Side-chain changes in an antibody Fv against a bacterial KTSC domain-containing protein

An arginine on one strand of the target, a bacterial KTSC domain-containing protein, stood out in the starting complex: three consecutive acidic residues of the antibody formed salt bridges with it. All structures and binding outcomes here were computed predictions, with nothing measured in the lab.

Target sequence: MPSSVIRRFSYDEAARRLRLTFVSGAVYDYDDVPPEVAKGLAQASSKGRFFGLRVRDRYPCRRVFSARQSSDARPGR

Starting Fv: VH: QITLKESGPTLVKPTQTLTLTCTVSGFSLTDKAVHWIRQPPGKALEWLGVIFGAGPKRYNAAFMSRLTITKDNSKNQVVLTMNNMDPVDTATYYCARAGDDIFFFEYWGQGTLVTVSS VL: DIQMTQSPSSLSASVGDRVTITCKASQDVEDDLAWYQQKPGKAPKLLIYDATSRLTGVPDRFSGSGYGTDFTFTISSLQPEDIATYFCQQNVDGEYTFGQGTKLEIK

Here is the predicted structure of the unmutated complex.
Amino acid sequence: MPSSVIRRFSYDEAARRLRLTFVSGAVYDYDDVPPEVAKGLAQASSKGRFFGLRVRDRYPCRRVFSARQSSDARPGR
Amino acid sequence: QITLKESGPTLVKPTQTLTLTCTVSGFSLTDKAVHWIRQPPGKALEWLGVIFGAGPKRYNAAFMSRLTITKDNSKNQVVLTMNNMDPVDTATYYCARAGDDIFFFEYWGQGTLVTVSS
Amino acid sequence: DIQMTQSPSSLSASVGDRVTITCKASQDVEDDLAWYQQKPGKAPKLLIYDATSRLTGVPDRFSGSGYGTDFTFTISSLQPEDIATYFCQQNVDGEYTFGQGTKLEIK
């Protein structure tokens, strides 16, 4: 589970991949994300609210590695 | 409130195509992903695939050559199509949805048993 | 593929007993683990999500613990209505793998 509070994000337009890092340390990749949605996230006054309204459950996601984990480092939620 | 219900044939013959419909209520298909999961009698649940609110789909690799999931947002319907059915595909088929802030299946349909036999 | 292995496959216990079921993942799933209850002829019911969090309305006697690969589900005081099959599920990388289940009976 990520908190809905986003620490940072990046977007790869060619791959249509949105990478979100949550304040919990969790990192998720969202696939098939249109550039318009990534732009909306960048411009949102509340990125957590935008994530819940426009990204969560709209696009496929994958949990990504986190360097902050122990010996079997995986991103938290 | 939130409901999902599977409908479709309960008996199909080997090689035939199965089509099941999940009718949903209490939420919009543009907001939530809907999953298909099956359970062969006496065995573990098997995840089949998902259609996401914005339209993208993902399928279990073991079934992806035979599966298609589509939806009609205005009719509140999600449709599973599975080609080339075999007796080993006999199972109860469920549609399910995750919770609002929970990445696990909080809402399930009642399920429909599909028997594949000659 | 992440495989989920439950122990035991079946269990018989008395009302009031403490019941413990384990689930082992073949790879690190962190806290991406849920526990379900399934009664005969019914759809599964989610009890525990994110390894330890109880879904609203689930009685306090149900609990989950663990992180990484080893997880435990506990019923602190078994009740007659708890007869069911219990199973774990992980969803790391969008792969949804279910344990084979533990059938719980009252003796």

Numbering is sequential along each chain, and binder residues are marked VH or VL. The arginine, target R63, met VL E30, D31 and D32, while the VH loops lay along target R56 to P60. Each step was compared with the template, the best design up to that point.

In step 1, the model indicated that VL V92A left binding about the same. The CDR-L3 valine had no steady contact, whereas alanine formed a backbone-to-backbone hydrogen bond with target R63 and rested against target F65. VH K32 also came near the like-charged target R56, possibly offsetting these gains. The change was not kept.

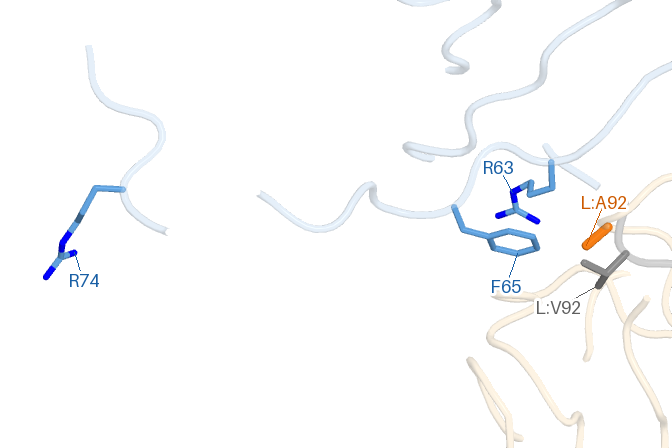
VL V92A beside target R63, F65 and R74, with the old side chain gray, the new one orange and target residues blue. Each close-up shows one of several predicted models, with close polar atoms joined by dashes; only those that persist from model to model count as bonds in the text.

Taken on its own, VH R58E in step 2 was predicted to disfavor binding. The CDR-H2 arginine had paired with target D32 and lain against target P60. Glutamate kept the proline contact and paired with target R62, but sat near target D31. Facing two target aspartates probably cost more than the new salt bridge returned.

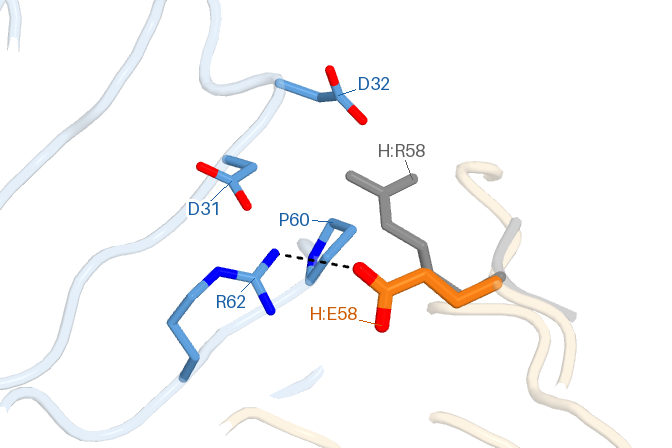
VH R58E with target D31, D32, P60 and R62.

The predicted effect of VH F52M on affinity, in step 3, was detrimental. The CDR-H2 phenylalanine had covered target R58, Y59 and P60. Methionine reached all three and target D57 too, suggesting that a rigid, flat ring suited this surface better than a flexible chain.

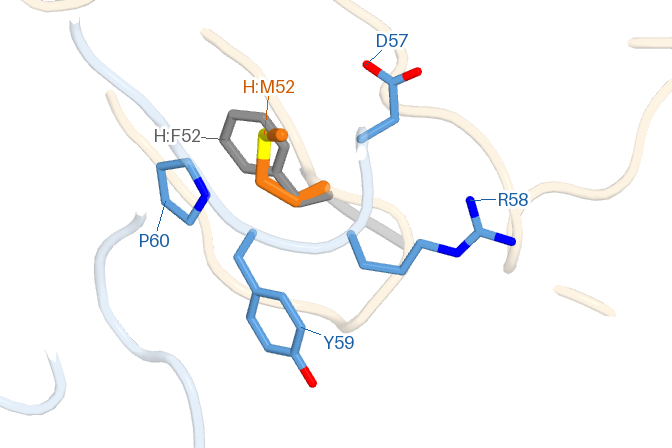
VH F52M against target D57 to P60.

In step 4, the model indicated that VL V29D strengthened the interface. This CDR-L1 position gained a backbone hydrogen bond with target R63 where valine had made no steady contact. The pose shifted, VL E30 bonded to the backbone of target S66, and VL D32 traded its salt bridge with target R63 for packing. The benefit may have reflected this whole rearrangement, and the variant became the template.

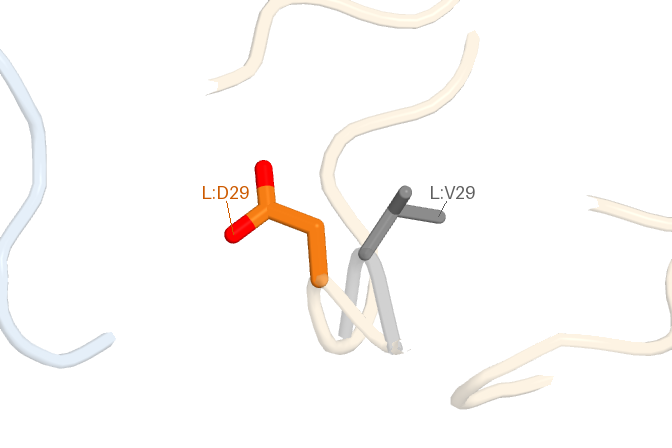
VL V29D, with the old binder laid onto the new pose.

Taken together, VH R58Y + VH F103V in step 5 were predicted to disfavor binding strongly. Tyrosine lost the arginine's hold on target D32 and P60. In CDR-H3, phenylalanine had leaned on target Y28, whereas the smaller valine met target M1. The loss could not be assigned to either change alone.

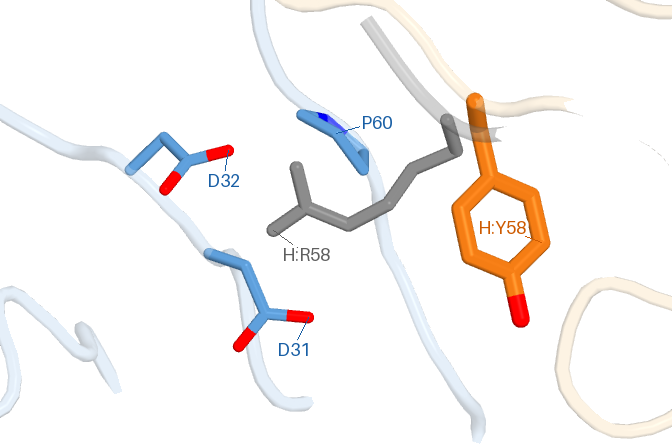
VH R58Y near target D31, D32 and P60.

For VH K32N, in step 6, the expected effect on affinity was detrimental. The CDR-H1 lysine had packed against target D57 and formed a salt bridge with it. The shorter, neutral asparagine only grazed that aspartate, so reach and positive charge probably both mattered.

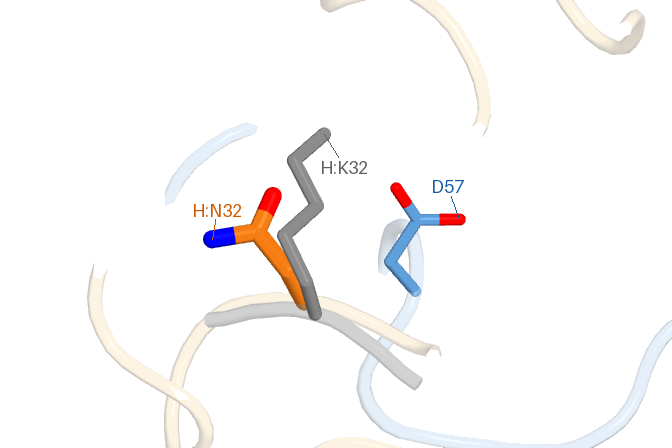
VH K32N beside target D57.

In step 7, the model indicated that VH F52K greatly weakened the interface. No reliable pose emerged, so the lysine's contacts could not be read. Placing a charge where the ring had covered target R58, Y59 and P60 plausibly sacrificed packing and repelled the arginine.

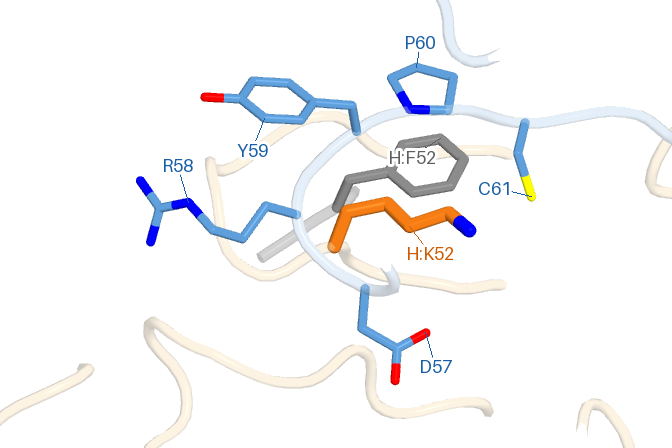
VH F52K with target D57 to C61.

By itself, VL E30K in step 8 appeared binding-neutral in the prediction. The CDR-L1 glutamate's salt bridge to target R63 and hydrogen bond to target S66 gave way to glancing contact with target V64 and S66. In a shifted pose, VL D50 paired with target R63 and VL D31 bonded to target S66, which may have compensated. The template stayed unchanged.

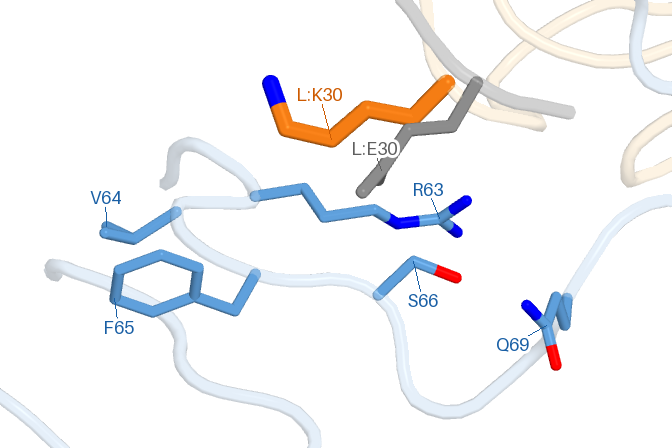
VL E30K near target R63 to S66 and Q69.

The computed effect of VH F103R on affinity, in step 9, was beneficial. Like phenylalanine, the CDR-H3 arginine lay against target Y28, but it also approached the like-charged target R63, and the pose shifted. Arginine can stack on aromatic rings, yet these contacts alone did not explain the gain. The change joined VL V29D in the template.

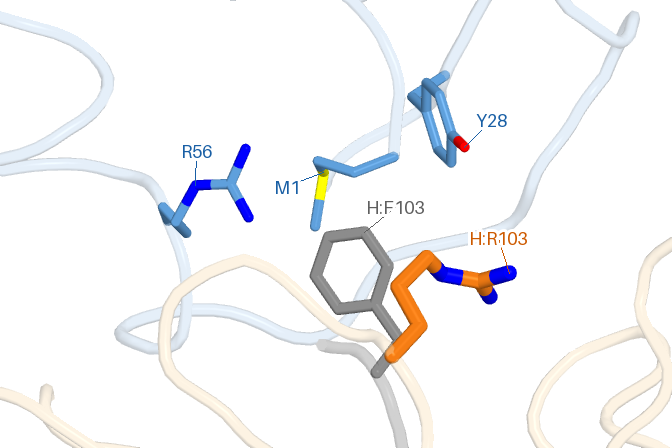
VH F103R with target M1, Y28 and R56.

In step 10, the model indicated that VL D29V + VL V92A strengthened the interface. Restoring valine removed the salt bridge that VL D29 had by then formed with target R63, while alanine added a backbone-to-backbone hydrogen bond to that arginine. As the pose moved, VH A33 bonded to the backbone of target D57, VL E30 packed against target R63, and VL D32 bonded to target Y28. Earlier, the alanine had been neutral and the aspartate helpful, so their effects probably depended on the surrounding residues. Both changes were carried forward.

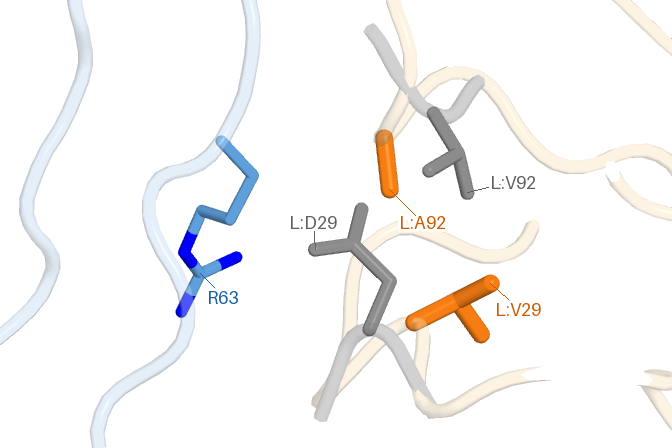
VL D29V + VL V92A near target R63, with the old binder laid onto the new pose.

Taken alone, VL D32S in step 11 was predicted to be binding-neutral and was not kept. Aspartate had bonded to target Y28 and both packed and paired with target R63. Serine made only a hydrogen bond to that arginine, while VH R103 gained one to target Y30. The neighboring CDR-L1 acids may have made this charge dispensable.

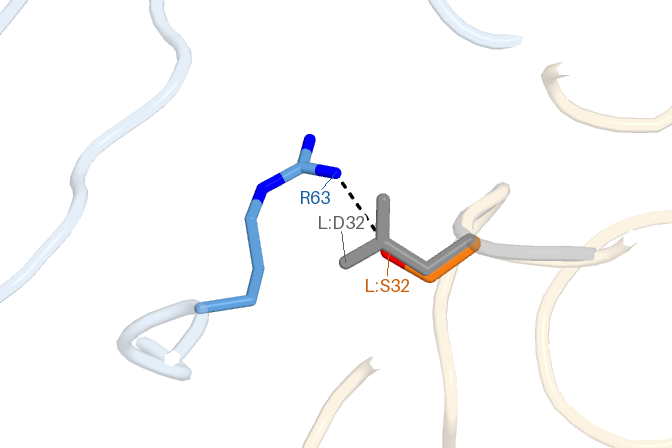
VL D32S beside target R63, with the old binder laid onto the new pose.

The expected effect of VH R58A on affinity, in step 12, was detrimental. Alanine lost both the salt bridge to target D32 and the contact with target P60. Since it introduced no repulsive charge, the result suggested that the arginine itself contributed.

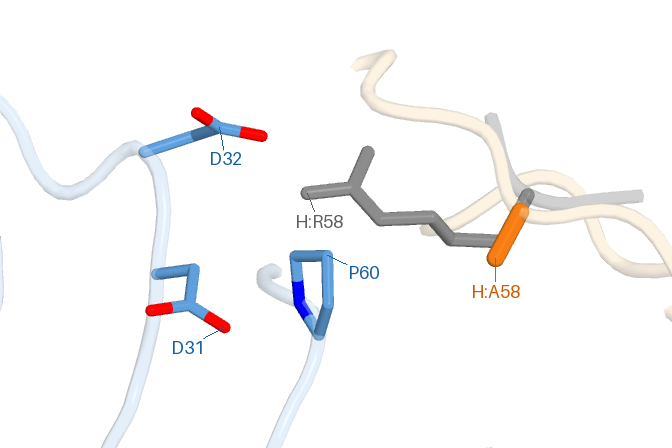
VH R58A with target D31, D32 and P60.

In step 13, the model indicated that VH G55K weakened the interface. Glycine and lysine each only brushed target R58, so the contacts offered no explanation. CDR-H2 may need a backbone shape here that glycine adopts most easily.

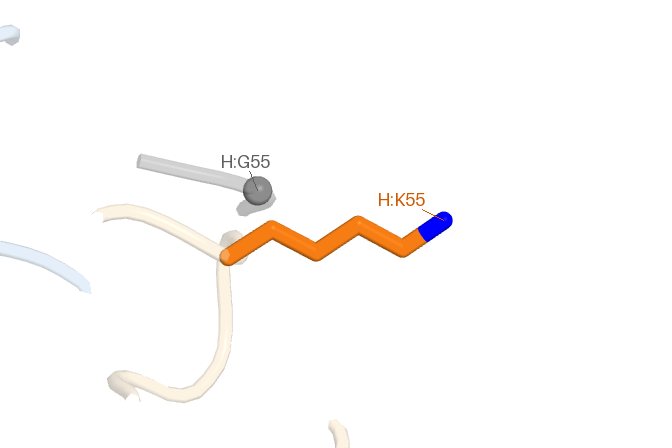
Close-up of VH G55K.

In combination, VH G53A + VH G55L in step 14 were predicted to disfavor binding strongly. Alanine kept the backbone bond to target D57 and added packing against target R58, which leucine, like the glycine it replaced, scarcely reached. VH D31 stopped packing against that arginine, and the bond from VH A33 to target D57 no longer joined two backbones. Losing both glycines may have strained the loop, though their shares were not separated.

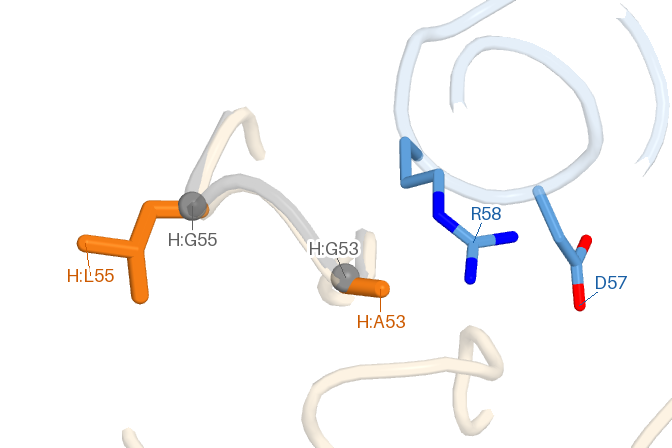
VH G53A + VH G55L beside target D57 and R58.

From VH D100L, in step 15, essentially no effect on affinity was expected. Both residues made only marginal contact with target R56, consistent with a peripheral CDR-H3 position. Elsewhere, VH A33 gained a hydrogen bond with target D57, and VL D32 lost its packing against target R63. The template was retained.

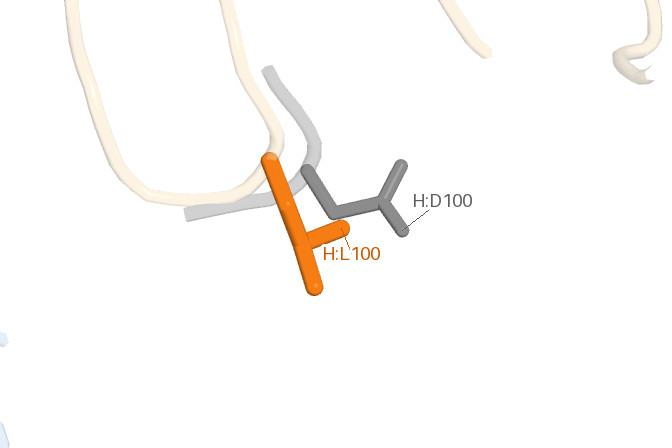
Close-up of VH D100L.

In step 16, the model indicated that VH D101E left the interface about as strong. The longer CDR-H3 glutamate settled against target R56, which aspartate had only skimmed in this template. The charge was unchanged, the extra contact apparently added little, and the change was not adopted.

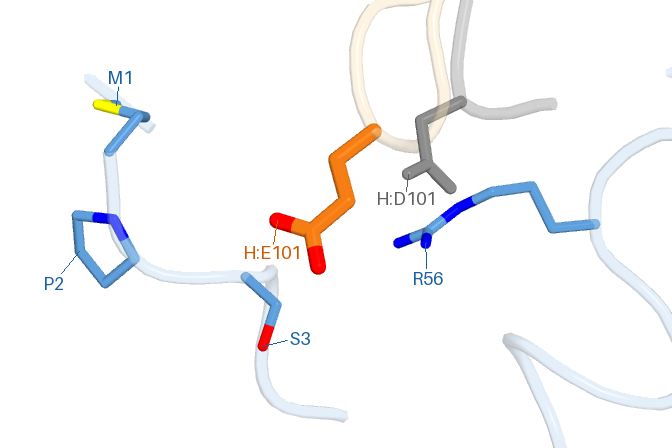
VH D101E with target M1, P2, S3 and R56.

On its own, VH R103Y in step 17 was predicted to disfavor binding strongly. Arginine had both packed against and hydrogen-bonded to target Y28. Tyrosine lay against target R56 instead, and the backbone bond between VH A33 and target D57 disappeared. An aromatic ring thus seemed a poor substitute for the long, polar arginine.

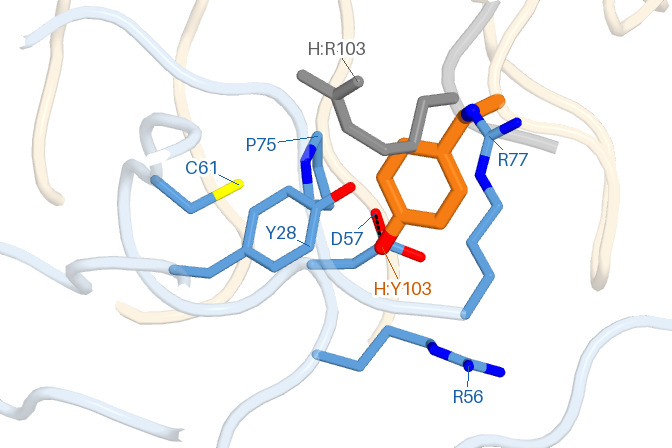
VH R103Y among target Y28, R56, D57 and C61.

The computed effect of VH F52W + VH R58E on affinity, in step 18, was detrimental. Tryptophan kept the phenylalanine's contacts with target R58 to P60 and added target D57. Glutamate still touched target P60 but paired with target R62 in place of target D32. VH R58E had been unfavorable alone in step 2 and could account for the loss, leaving the value of tryptophan unresolved.

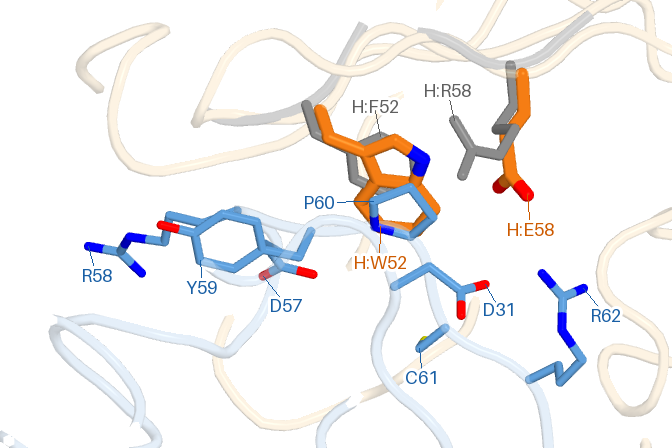
VH F52W + VH R58E with target D31 and D57 to R62.

The best design was the template from step 10, which differed from the start by VH F103R + VL V92A. It was predicted to bind far better than the starting Fv, with a confidently modelled interface.

Final Fv: VH: QITLKESGPTLVKPTQTLTLTCTVSGFSLTDKAVHWIRQPPGKALEWLGVIFGAGPKRYNAAFMSRLTITKDNSKNQVVLTMNNMDPVDTATYYCARAGDDIRFFEYWGQGTLVTVSS VL: DIQMTQSPSSLSASVGDRVTITCKASQDVEDDLAWYQQKPGKAPKLLIYDATSRLTGVPDRFSGSGYGTDFTFTISSLQPEDIATYFCQQNADGEYTFGQGTKLEIK

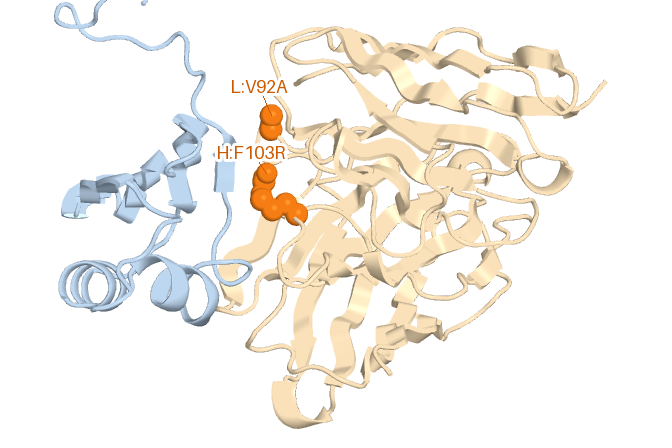
The final complex, with the target pale blue, the binder pale orange and side chains that differ from the start as orange spheres.

Overall, the predictions favored a binder that held target D57 to P60 through backbone hydrogen bonds and phenylalanine at VH 52, flanked by lysine at VH 32 for target D57 and arginine at VH 58 for target D32. They also favored arginine at VH 103 against target Y28 and, alongside it, valine at VL 29 combined with a small alanine at VL 92, whose backbone met target R63. Acidic CDR-L1 residues surrounded that arginine, although VL 30 and VL 32 each tolerated a substitution, as did VH 100 and VH 101. The changes to avoid, by the same predictions, were a flexible or charged residue at VH 52, loss of the positive side chain at VH 32, 58 or 103, and added bulk at the CDR-H2 glycines, most clearly VH 55.